# Designing a nanobody against an acyl carrier protein

The target is an acyl carrier protein from Actinomycetes.

Target sequence: MNKTDVVAVIIEELGARGCHLSGADLESDLIGAGMNSVNLVRVLSSLENRFDIEFDSSGFFTRPVTIARLEAEITSRVG

Starting nanobody, numbered sequentially like the target: QVQLVESGGGLVQPGGSLRLSCAASGFTISNYAVAWFRQAPGKEREGVSWLLVSEGFATYVDSVKDRFTISRHNANNTVYLQMNMLKPEDTAIYYCAADNDLSAPLYNGDYAYWGQGTQVTVSS

In silico complex, binder last:
């Protein structure tokens, strides 16, 4: 699965929870873009299921969560 | 009306352990995000750990990863910070903070409610 496909899935999952972003918004802080922490954690769970991965939660909210960051973390874990 | 009270601080030798408590009153902790911050003398307050209580989702800064564990006990309306393998650089006043609008992750210190702090001193 390539980078563009991963980004598309992330955007789909955000949109399912009312956060409507595009490929132009890869560096937007998702909390600042209309996500709250509960919804974002639920997006993470959905992404773990869809990609069959496990995020490293230990440092996750120590810096902004963006689409670009999620893509990079997913890509590094899918092997 | 909302109160957070920290306890469990003290003096401990390097390598020792302490468990801090953040007891909440005036609200139900499970609807909140709870964070621990610390401030050493002459330094800015820094985030340590964060818990989204309803989801059980925890975050830690790198300097405490694998040594500290944040947890919840909903029956006691309390969040704990278990601190193991303590080092002199962990010496600080530790504060708990809570946020009910869920927009204050650990990298943002703008929390609605703060405790008064508990001193942790790690010294030989």
């Amino acid at each position: 699965m390539n980078k563009t496909d991963v980004v598309a899935v992330i955007i789909e999952e955000l949109g399912a929870r009312g956060c409507h972003l595009s490929g132009a918004d890869l560096e937007s802080d998702l909390i600042g873009a209309g996500m709250n922490s509960v919804n974002l954690v639920r997006v993470l769970s959905s992404l773990e299921n869809r990609f069959d991965i496990e995020f490293d939660s230990s440092g996750f909210f120590t810096r902004p969560v963006t689409i670009a960051r999620l893509e990079a973390e997913i890509t590094s874990r899918v092997g | 009306q909302v109160q957070l009270v920290e306890s469990g601080g003290g003096l401990v030798q390097p390598g020792g352990s302490l468990r801090l408590s953040c007891a909440a009153s005036g609200f139900t902790i499970s609807n909140y995000a709870v964070a621990w911050f610390r401030q050493a003398p002459g330094k800015e307050r820094e985030g340590v750990s964060w818990l989204l209580v309803s989801e059980g989702f925890a975050t830690y800064v790198d300097s405490v990863k694998d040594r500290f564990t944040i947890s919840r006990h909903n029956a006691n309306n309390t969040v704990y910070l278990q601190m193991n393998m303590l080092k002199p650089e962990d010496t600080a006043i530790y504060y708990c903070a809570a946020d009910n609008d869920l927009s204050a992750p650990l990298y943002n210190g703008d929390y609605a409610y703060w405790g008064q702090g508990t001193q942790v001193t790690v010294s030989s």

Every structure and binding effect here comes from a model's predictions, and none is an experimental result.

## 1. L106K

Let's begin in the nanobody's CDR3, where Leu106 makes a backbone-to-backbone hydrogen bond with target Phe61. We swap it for lysine.

Predicted binding is reduced, so the starting design remains our reference. The model cannot place this variant with confidence. Lysine has the same backbone to offer, so its charge may be the difficulty.

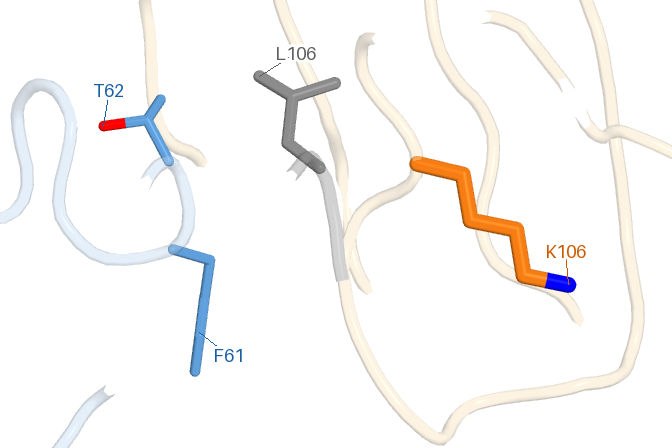
L106K beside target Phe61 and Thr62, with the old side chain in gray, the new one in orange and the target's residues in blue. Dashes in these pictures mark polar contacts in a single prediction; only those that persist from model to model count as bonds in the text.

## 2. L52I/S103D

In CDR2, Leu52 rests against the target's helical residues Ser37, Val38 and Val41. In CDR3, Ser103 only grazes target Ile31.

The pair is disfavored by the calculation, and no reliable pose emerges. A carboxylate near greasy Ile31 could be costly, but we cannot separate the two swaps.

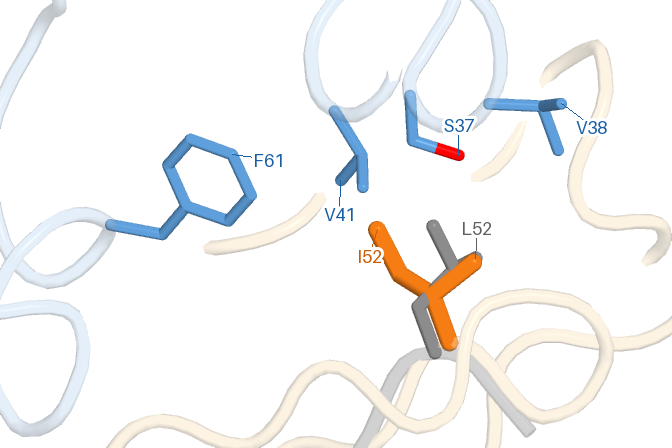
L52I with target Ser37, Val38, Val41 and Phe61.

## 3. F57N/D101N

Phe57 of CDR2 lies against target Val41, Leu44, Ser57, Phe60 and Phe61. Asp101 of CDR3 just brushes target Asn36. Both become asparagine.

This variant is inferior by the score, and its placement is uncertain. I suspect the loss of a ring from that largely hydrophobic patch, though the other swap may contribute.

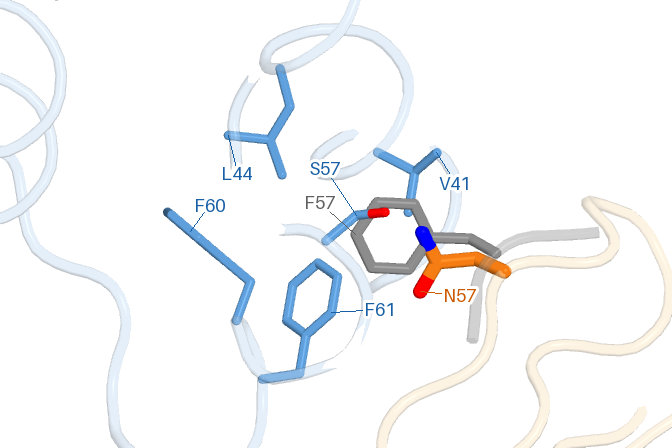
F57N with target Val41, Leu44, Ser57, Phe60 and Phe61.

## 4. P105V

Now take Pro105, a CDR3 residue that leans on target Phe61, and make it valine.

Predicted binding is improved, and this becomes the reference. Valine keeps Phe61 and also reaches target Ile31, while the binder's Leu52 slips off target Ser37. The branched side chain probably fits these nonpolar neighbors better, or the loop may benefit from losing proline's constraint.

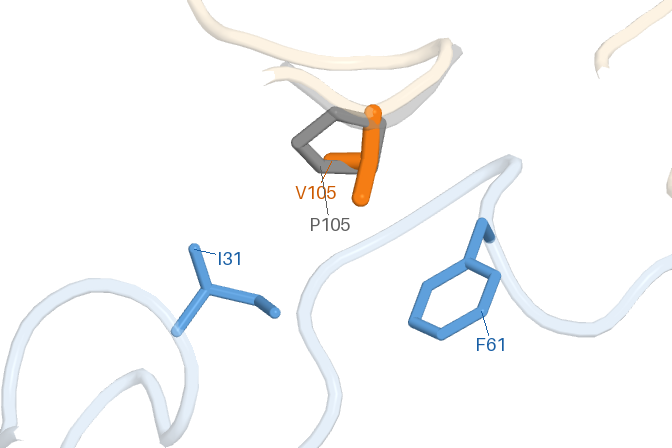
P105V with target Ile31 and Phe61.

## 5. L106K

In the new reference, the binder's Leu106 has only glancing contact with target Phe61 and Thr62. What does lysine do in this setting?

It is predicted to destabilize the complex severely, again leaving no trustworthy pose. Such light contacts don't explain so large an effect. Perhaps leucine helps hold CDR3 in shape.

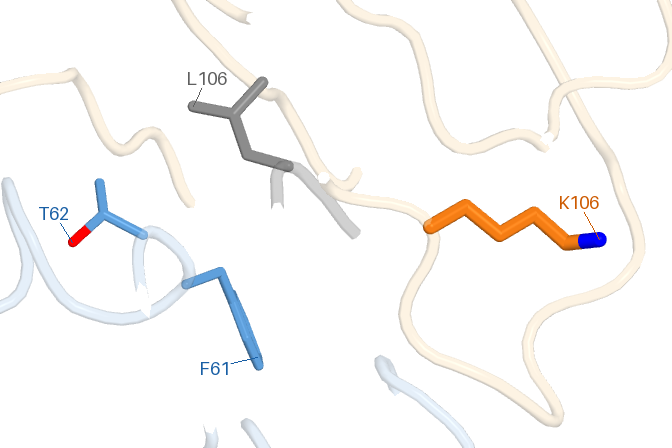
L106K laid onto the reference's pose, near target Phe61 and Thr62.

## 6. D101T/L106F

Here we change two CDR3 residues at the margin of contact: Asp101, near target Asn36, and Leu106, near target Phe61 and Thr62.

The calculation disfavors the combination. Phe106 does settle against Phe61 and Thr62, and the binder's Leu52 regains target Ser37. But Thr101 finds no lasting partner, and the binder's Tyr107 loses a backbone hydrogen bond to Phe61. Either swap might have disturbed the loop.

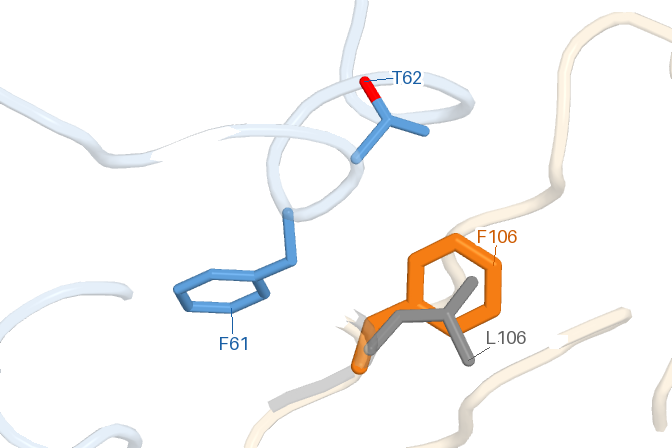
L106F with target Phe61 and Thr62.

## 7. W50Y/L102Y

Trp50 in CDR2 contacts target Ser37 and Phe61. Leu102 in CDR3 touches target Asn36 and Val38, and its backbone hydrogen-bonds to Ser37. Both become tyrosine.

This variant is superior by the score, so we carry both swaps forward. Tyr50 stays on Phe61 and hydrogen-bonds to Ser37, while Tyr102 keeps leucine's contacts. Phe61 also gains a backbone hydrogen bond with the binder's Leu106 and loses one with its Thr59. The rings may simply fit better, but this comparison cannot divide the credit.

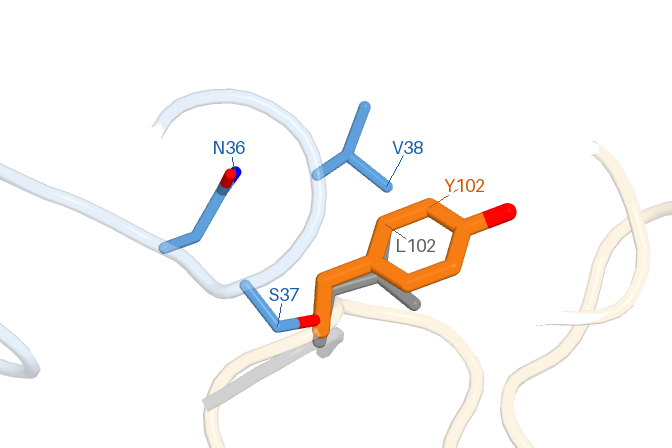
L102Y with target Asn36, Ser37 and Val38.

## 8. Y50F

The binder's Tyr50 hydrogen-bonds to target Ser37 and sits against Phe61. Phenylalanine removes just its hydroxyl.

Predicted binding is essentially unchanged, and we keep tyrosine. The ring still meets Phe61, the bond to Ser37 disappears, and the binder's Thr59 recovers its bond to the Phe61 backbone. So the hydroxyl seems dispensable, or its loss is compensated.

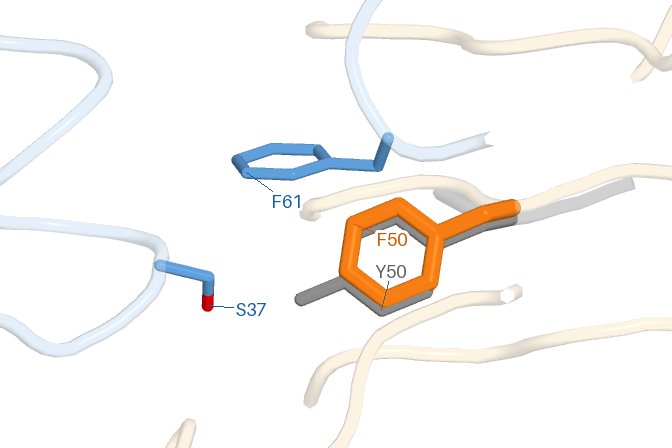
Y50F with target Ser37 and Phe61.

## 9. Y102G

The binder's Tyr102 covers target Asn36 and Val38 while its backbone bonds to Ser37. Glycine takes the side chain away altogether.

The swap is predicted to impair binding. The backbone-to-backbone bond survives, but the packing goes, although the binder's Glu55 now touches Val38. A side chain here probably both buries surface and steadies the loop.

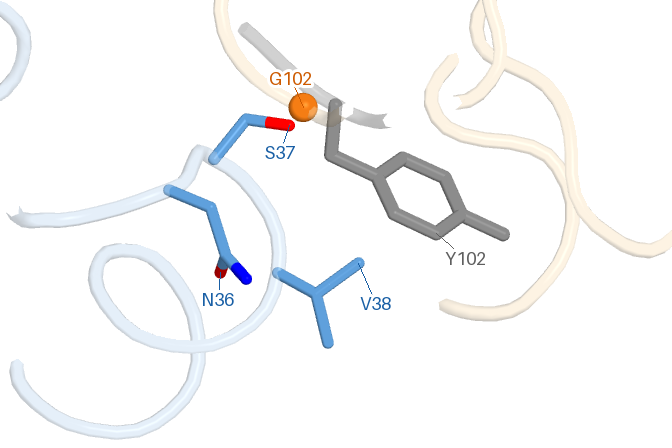
Y102G with target Asn36, Ser37 and Val38.

## 10. L52I/S103T

The binder's Leu52 now contacts target Val38 and Val41, and its Ser103 skims target Ile31. Both swaps introduce a branch close to the backbone.

The pair is predicted to stabilize the complex and becomes the reference. Ile52 lies against Ser37 and Val38, Thr103 lightly touches Ile31 and Asn36, and the binder's Tyr50 adds packing against Ser37. A snugger fit around Ser37 is plausible. This also casts suspicion on the aspartate in variant 2, although the background has changed since then.

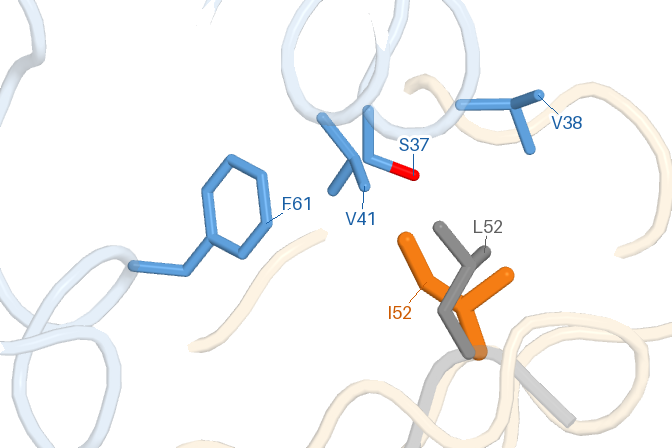
L52I with target Ser37, Val38, Val41 and Phe61.

## 11. E55M

Glu55 in CDR2 forms a salt bridge with target Arg42. Methionine replaces that charge with a flexible, nonpolar chain.

The calculation favors it, and Met55 joins the reference. The salt bridge gives way to packing against target Val38 and Val41. Exposed charge pairs compete with water, so covering these valines is probably worth more.

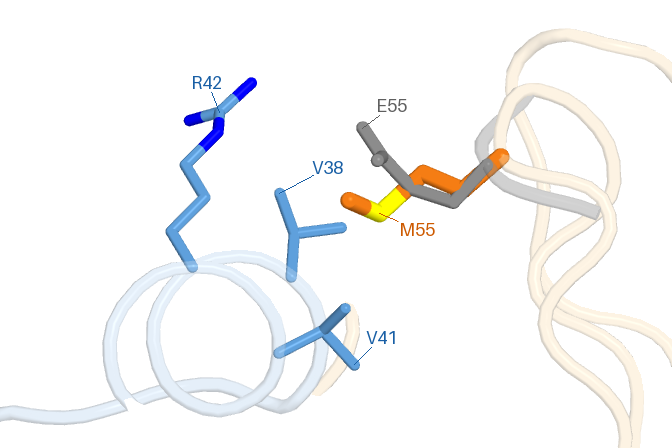
E55M with target Val38, Val41 and Arg42.

## 12. I52F

Next we put phenylalanine in place of the binder's Ile52, which sits against target Ser37 and Val38.

Predicted binding is sharply reduced, and the model settles on no dependable arrangement. Most likely a rigid ring is too large for the space beside the helix.

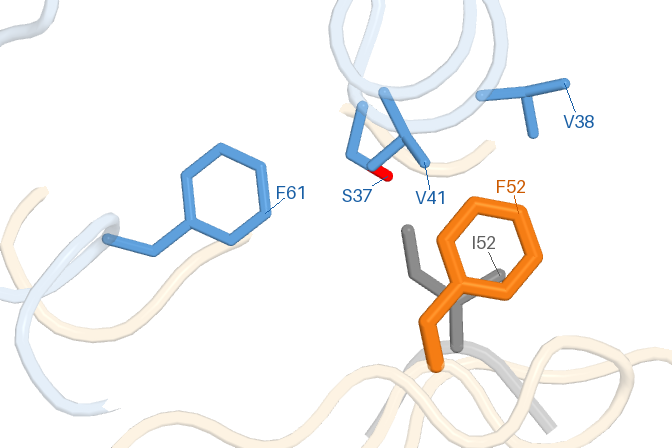
I52F with target Ser37, Val38, Val41 and Phe61.

## 13. F57W

We return to the binder's Phe57, nestled among target Val41, Leu44, Ser57, Phe60 and Phe61, and enlarge its ring.

The result is inferior by the score. Tryptophan keeps most of those neighbors but loses Leu44. The binder's Thr59 gains hydrogen bonds to the target loop's backbone and stops packing against Gly59, while framework Tyr60 loses its backbone bond with target Ser58. The larger ring apparently shifts how this strand meets the target.

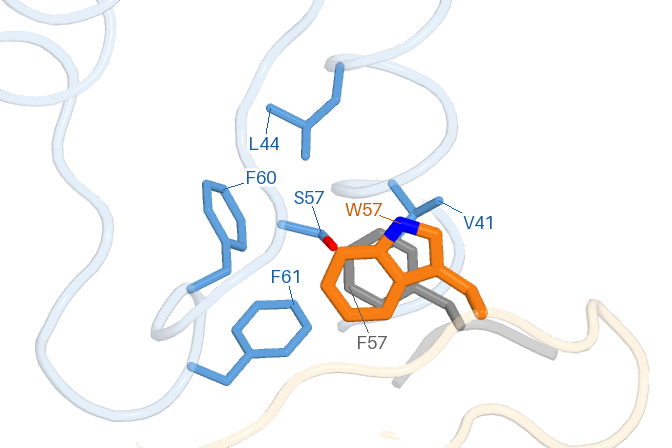
F57W with target Val41, Leu44, Ser57, Phe60 and Phe61.

## 14. L106V

By now the binder's Leu106 rests on target Thr62 and shares a backbone hydrogen bond with Phe61. Valine is shorter and branches earlier.

This swap is predicted to destabilize the complex. Val106 only grazes those residues and the bond is gone, though the binder's Val105 regains contact with target Ile31. Leucine's shape seems to matter as well as its hydrophobicity.

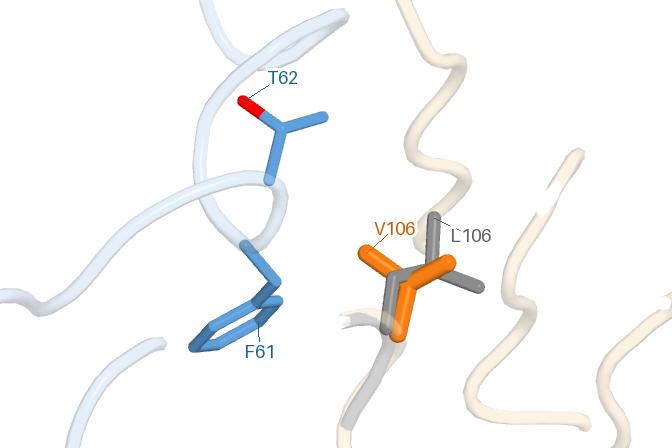
L106V with target Phe61 and Thr62.

## 15. Y107K

Tyr107 in CDR3 hydrogen-bonds to target Asp29 and spreads across it, Phe61, Thr62, Arg63 and Pro64. We swap it for lysine.

The calculation strongly disfavors this variant and yields no convincing pose. Lysine could in principle pair with Asp29, but it lacks the broad ring and may be repelled by Arg63.

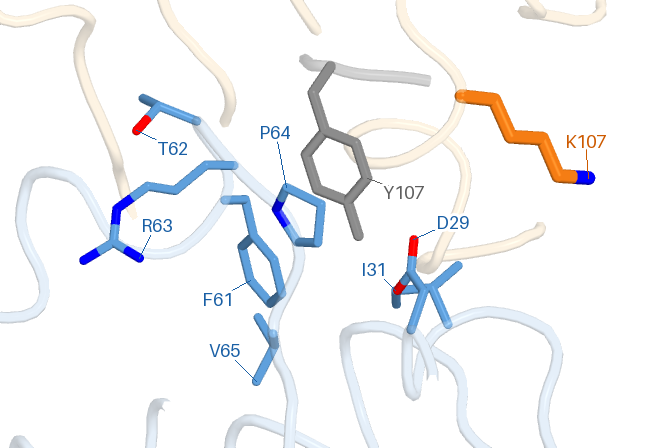
Y107K laid onto the reference's pose, with target Asp29, Ile31 and Phe61 through Val65.

## 16. Y50W

The binder's Tyr50 touches target Ser37 and Phe61 and hydrogen-bonds to the serine. Here we restore the original tryptophan alone.

Predicted binding is reduced. Tryptophan touches both residues without the hydrogen bond. The binder's Leu106 loses its hold on target Phe61 and Thr62, while Val105 picks up target Ile31. Since phenylalanine was tolerated, bulk is a likelier cause than the missing hydroxyl.

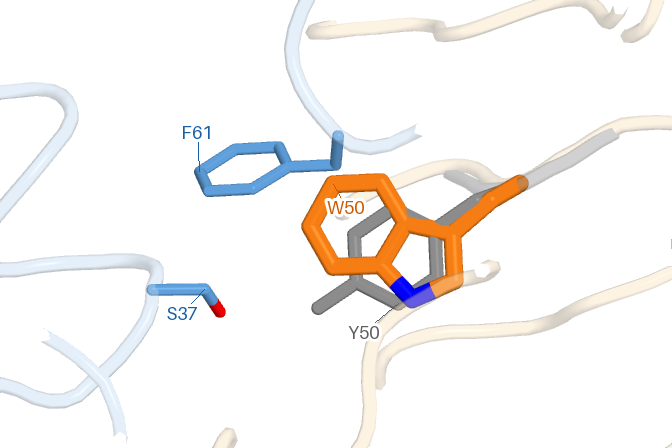
Y50W with target Ser37 and Phe61.

## 17. F57L

What about leucine for the binder's Phe57, in its patch of target Val41, Leu44, Ser57, Phe60 and Phe61?

That is predicted to impair binding. Leucine reaches only Val41 and Phe61. The binder's Met55 loses target Val38, although its Thr59 adds contacts with target Ser57 and Ser58. With tryptophan also disfavored, the site appears matched to phenylalanine's size and flat shape.

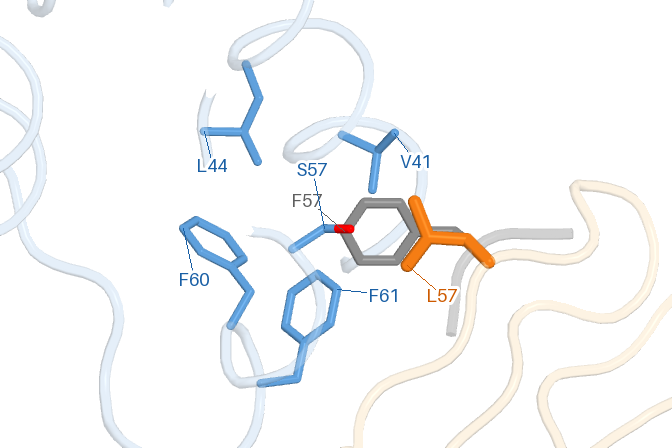
F57L with target Val41, Leu44, Ser57, Phe60 and Phe61.

## 18. I52L/Y102L

These swaps restore two original leucines to the binder. Ile52 contacts target Ser37 and Val38, while Tyr102 contacts Asn36 and Val38 and bonds to Ser37 through its backbone.

The variant is inferior to the reference by the score, yet both leucines keep the same partners. Elsewhere, the binder's Tyr50 and Leu106 lose packing, while its Thr103 gains target Ile31 and its Tyr107 gains a backbone bond with target Phe61. These mixed shifts don't clearly explain the result or single out either swap.

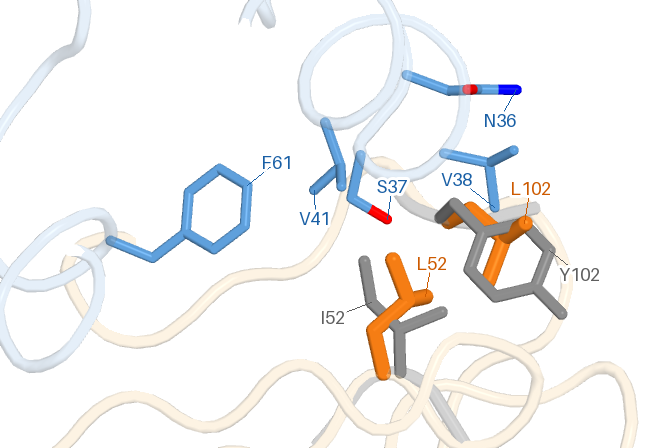
Y102L and I52L with target Asn36, Ser37, Val38, Val41 and Phe61.

## 19. T59I/Y107N

Thr59 in CDR2 touches target Gly59 and Phe61 and hydrogen-bonds to the Phe61 backbone. The binder's Tyr107 bonds to target Asp29 and covers Phe61 through Pro64.

With both replaced, predicted binding is greatly reduced and the pose is unresolved. Isoleucine lacks threonine's hydroxyl, and asparagine lacks tyrosine's reach. Variant 15 suggests that losing the tyrosine could be enough, so the effect of T59I remains unknown.

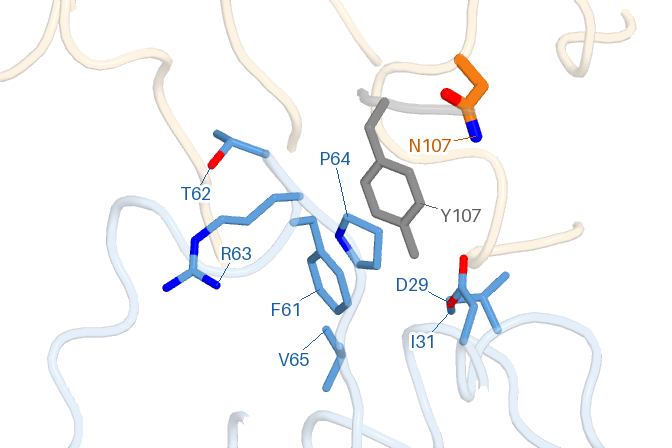
Y107N laid onto the reference's pose, with target Asp29, Ile31 and Phe61 through Val65.

## What this target wants

The best design is variant 11, carrying W50Y/L52I/E55M/L102Y/S103T/P105V. Its predicted binding is far better than the starting nanobody's, and its interface is modelled with confidence.

Its sequence: QVQLVESGGGLVQPGGSLRLSCAASGFTISNYAVAWFRQAPGKEREGVSYLIVSMGFATYVDSVKDRFTISRHNANNTVYLQMNMLKPEDTAIYYCAADNDYTAVLYNGDYAYWGQGTQVTVSS

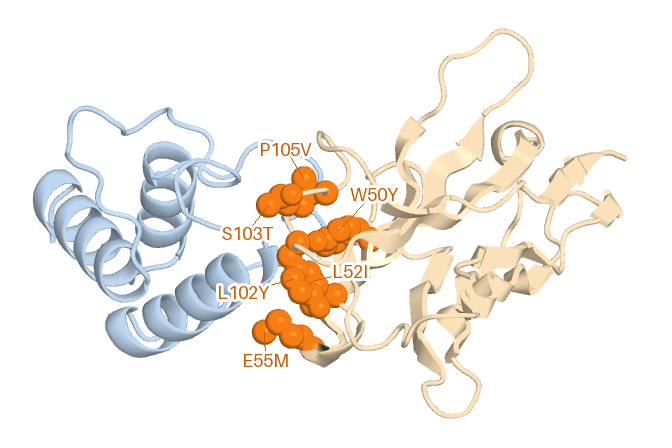
The final complex, with the target in pale blue, the binder in pale orange and side chains that differ from the start as orange spheres.

The predictions favor closely fitted, uncharged side chains around target Phe61 and along the helix bearing Ser37, Val38 and Val41. In the binder's CDR2, that means tyrosine or phenylalanine at 50, a compact aliphatic residue such as isoleucine at 52, methionine at 55 and phenylalanine at 57.

In CDR3, they favor a substantial side chain such as tyrosine at 102, valine at 105, leucine at 106, and tyrosine at 107 to span target Asp29 and the loop from Phe61 to Pro64. Threonine at 103 is supported only in combination with Ile52.

Polar contacts complete the modelled interface. The binder's Tyr102 backbone bonds to target Ser37, and its Thr59 and Leu106 bond to the backbone of target Phe61. Framework Tyr60 and Lys65, neither of them varied, engage target Ser58, with the lysine also pairing with target Asp56.

The predictions argue against extra bulk at binder positions 50, 52 and 57, trimming 57 or 106, glycine at 102, and lysine at 106 or 107. Throughout, they favor side chains whose shape fits the site, even at the price of the salt bridge to target Arg42.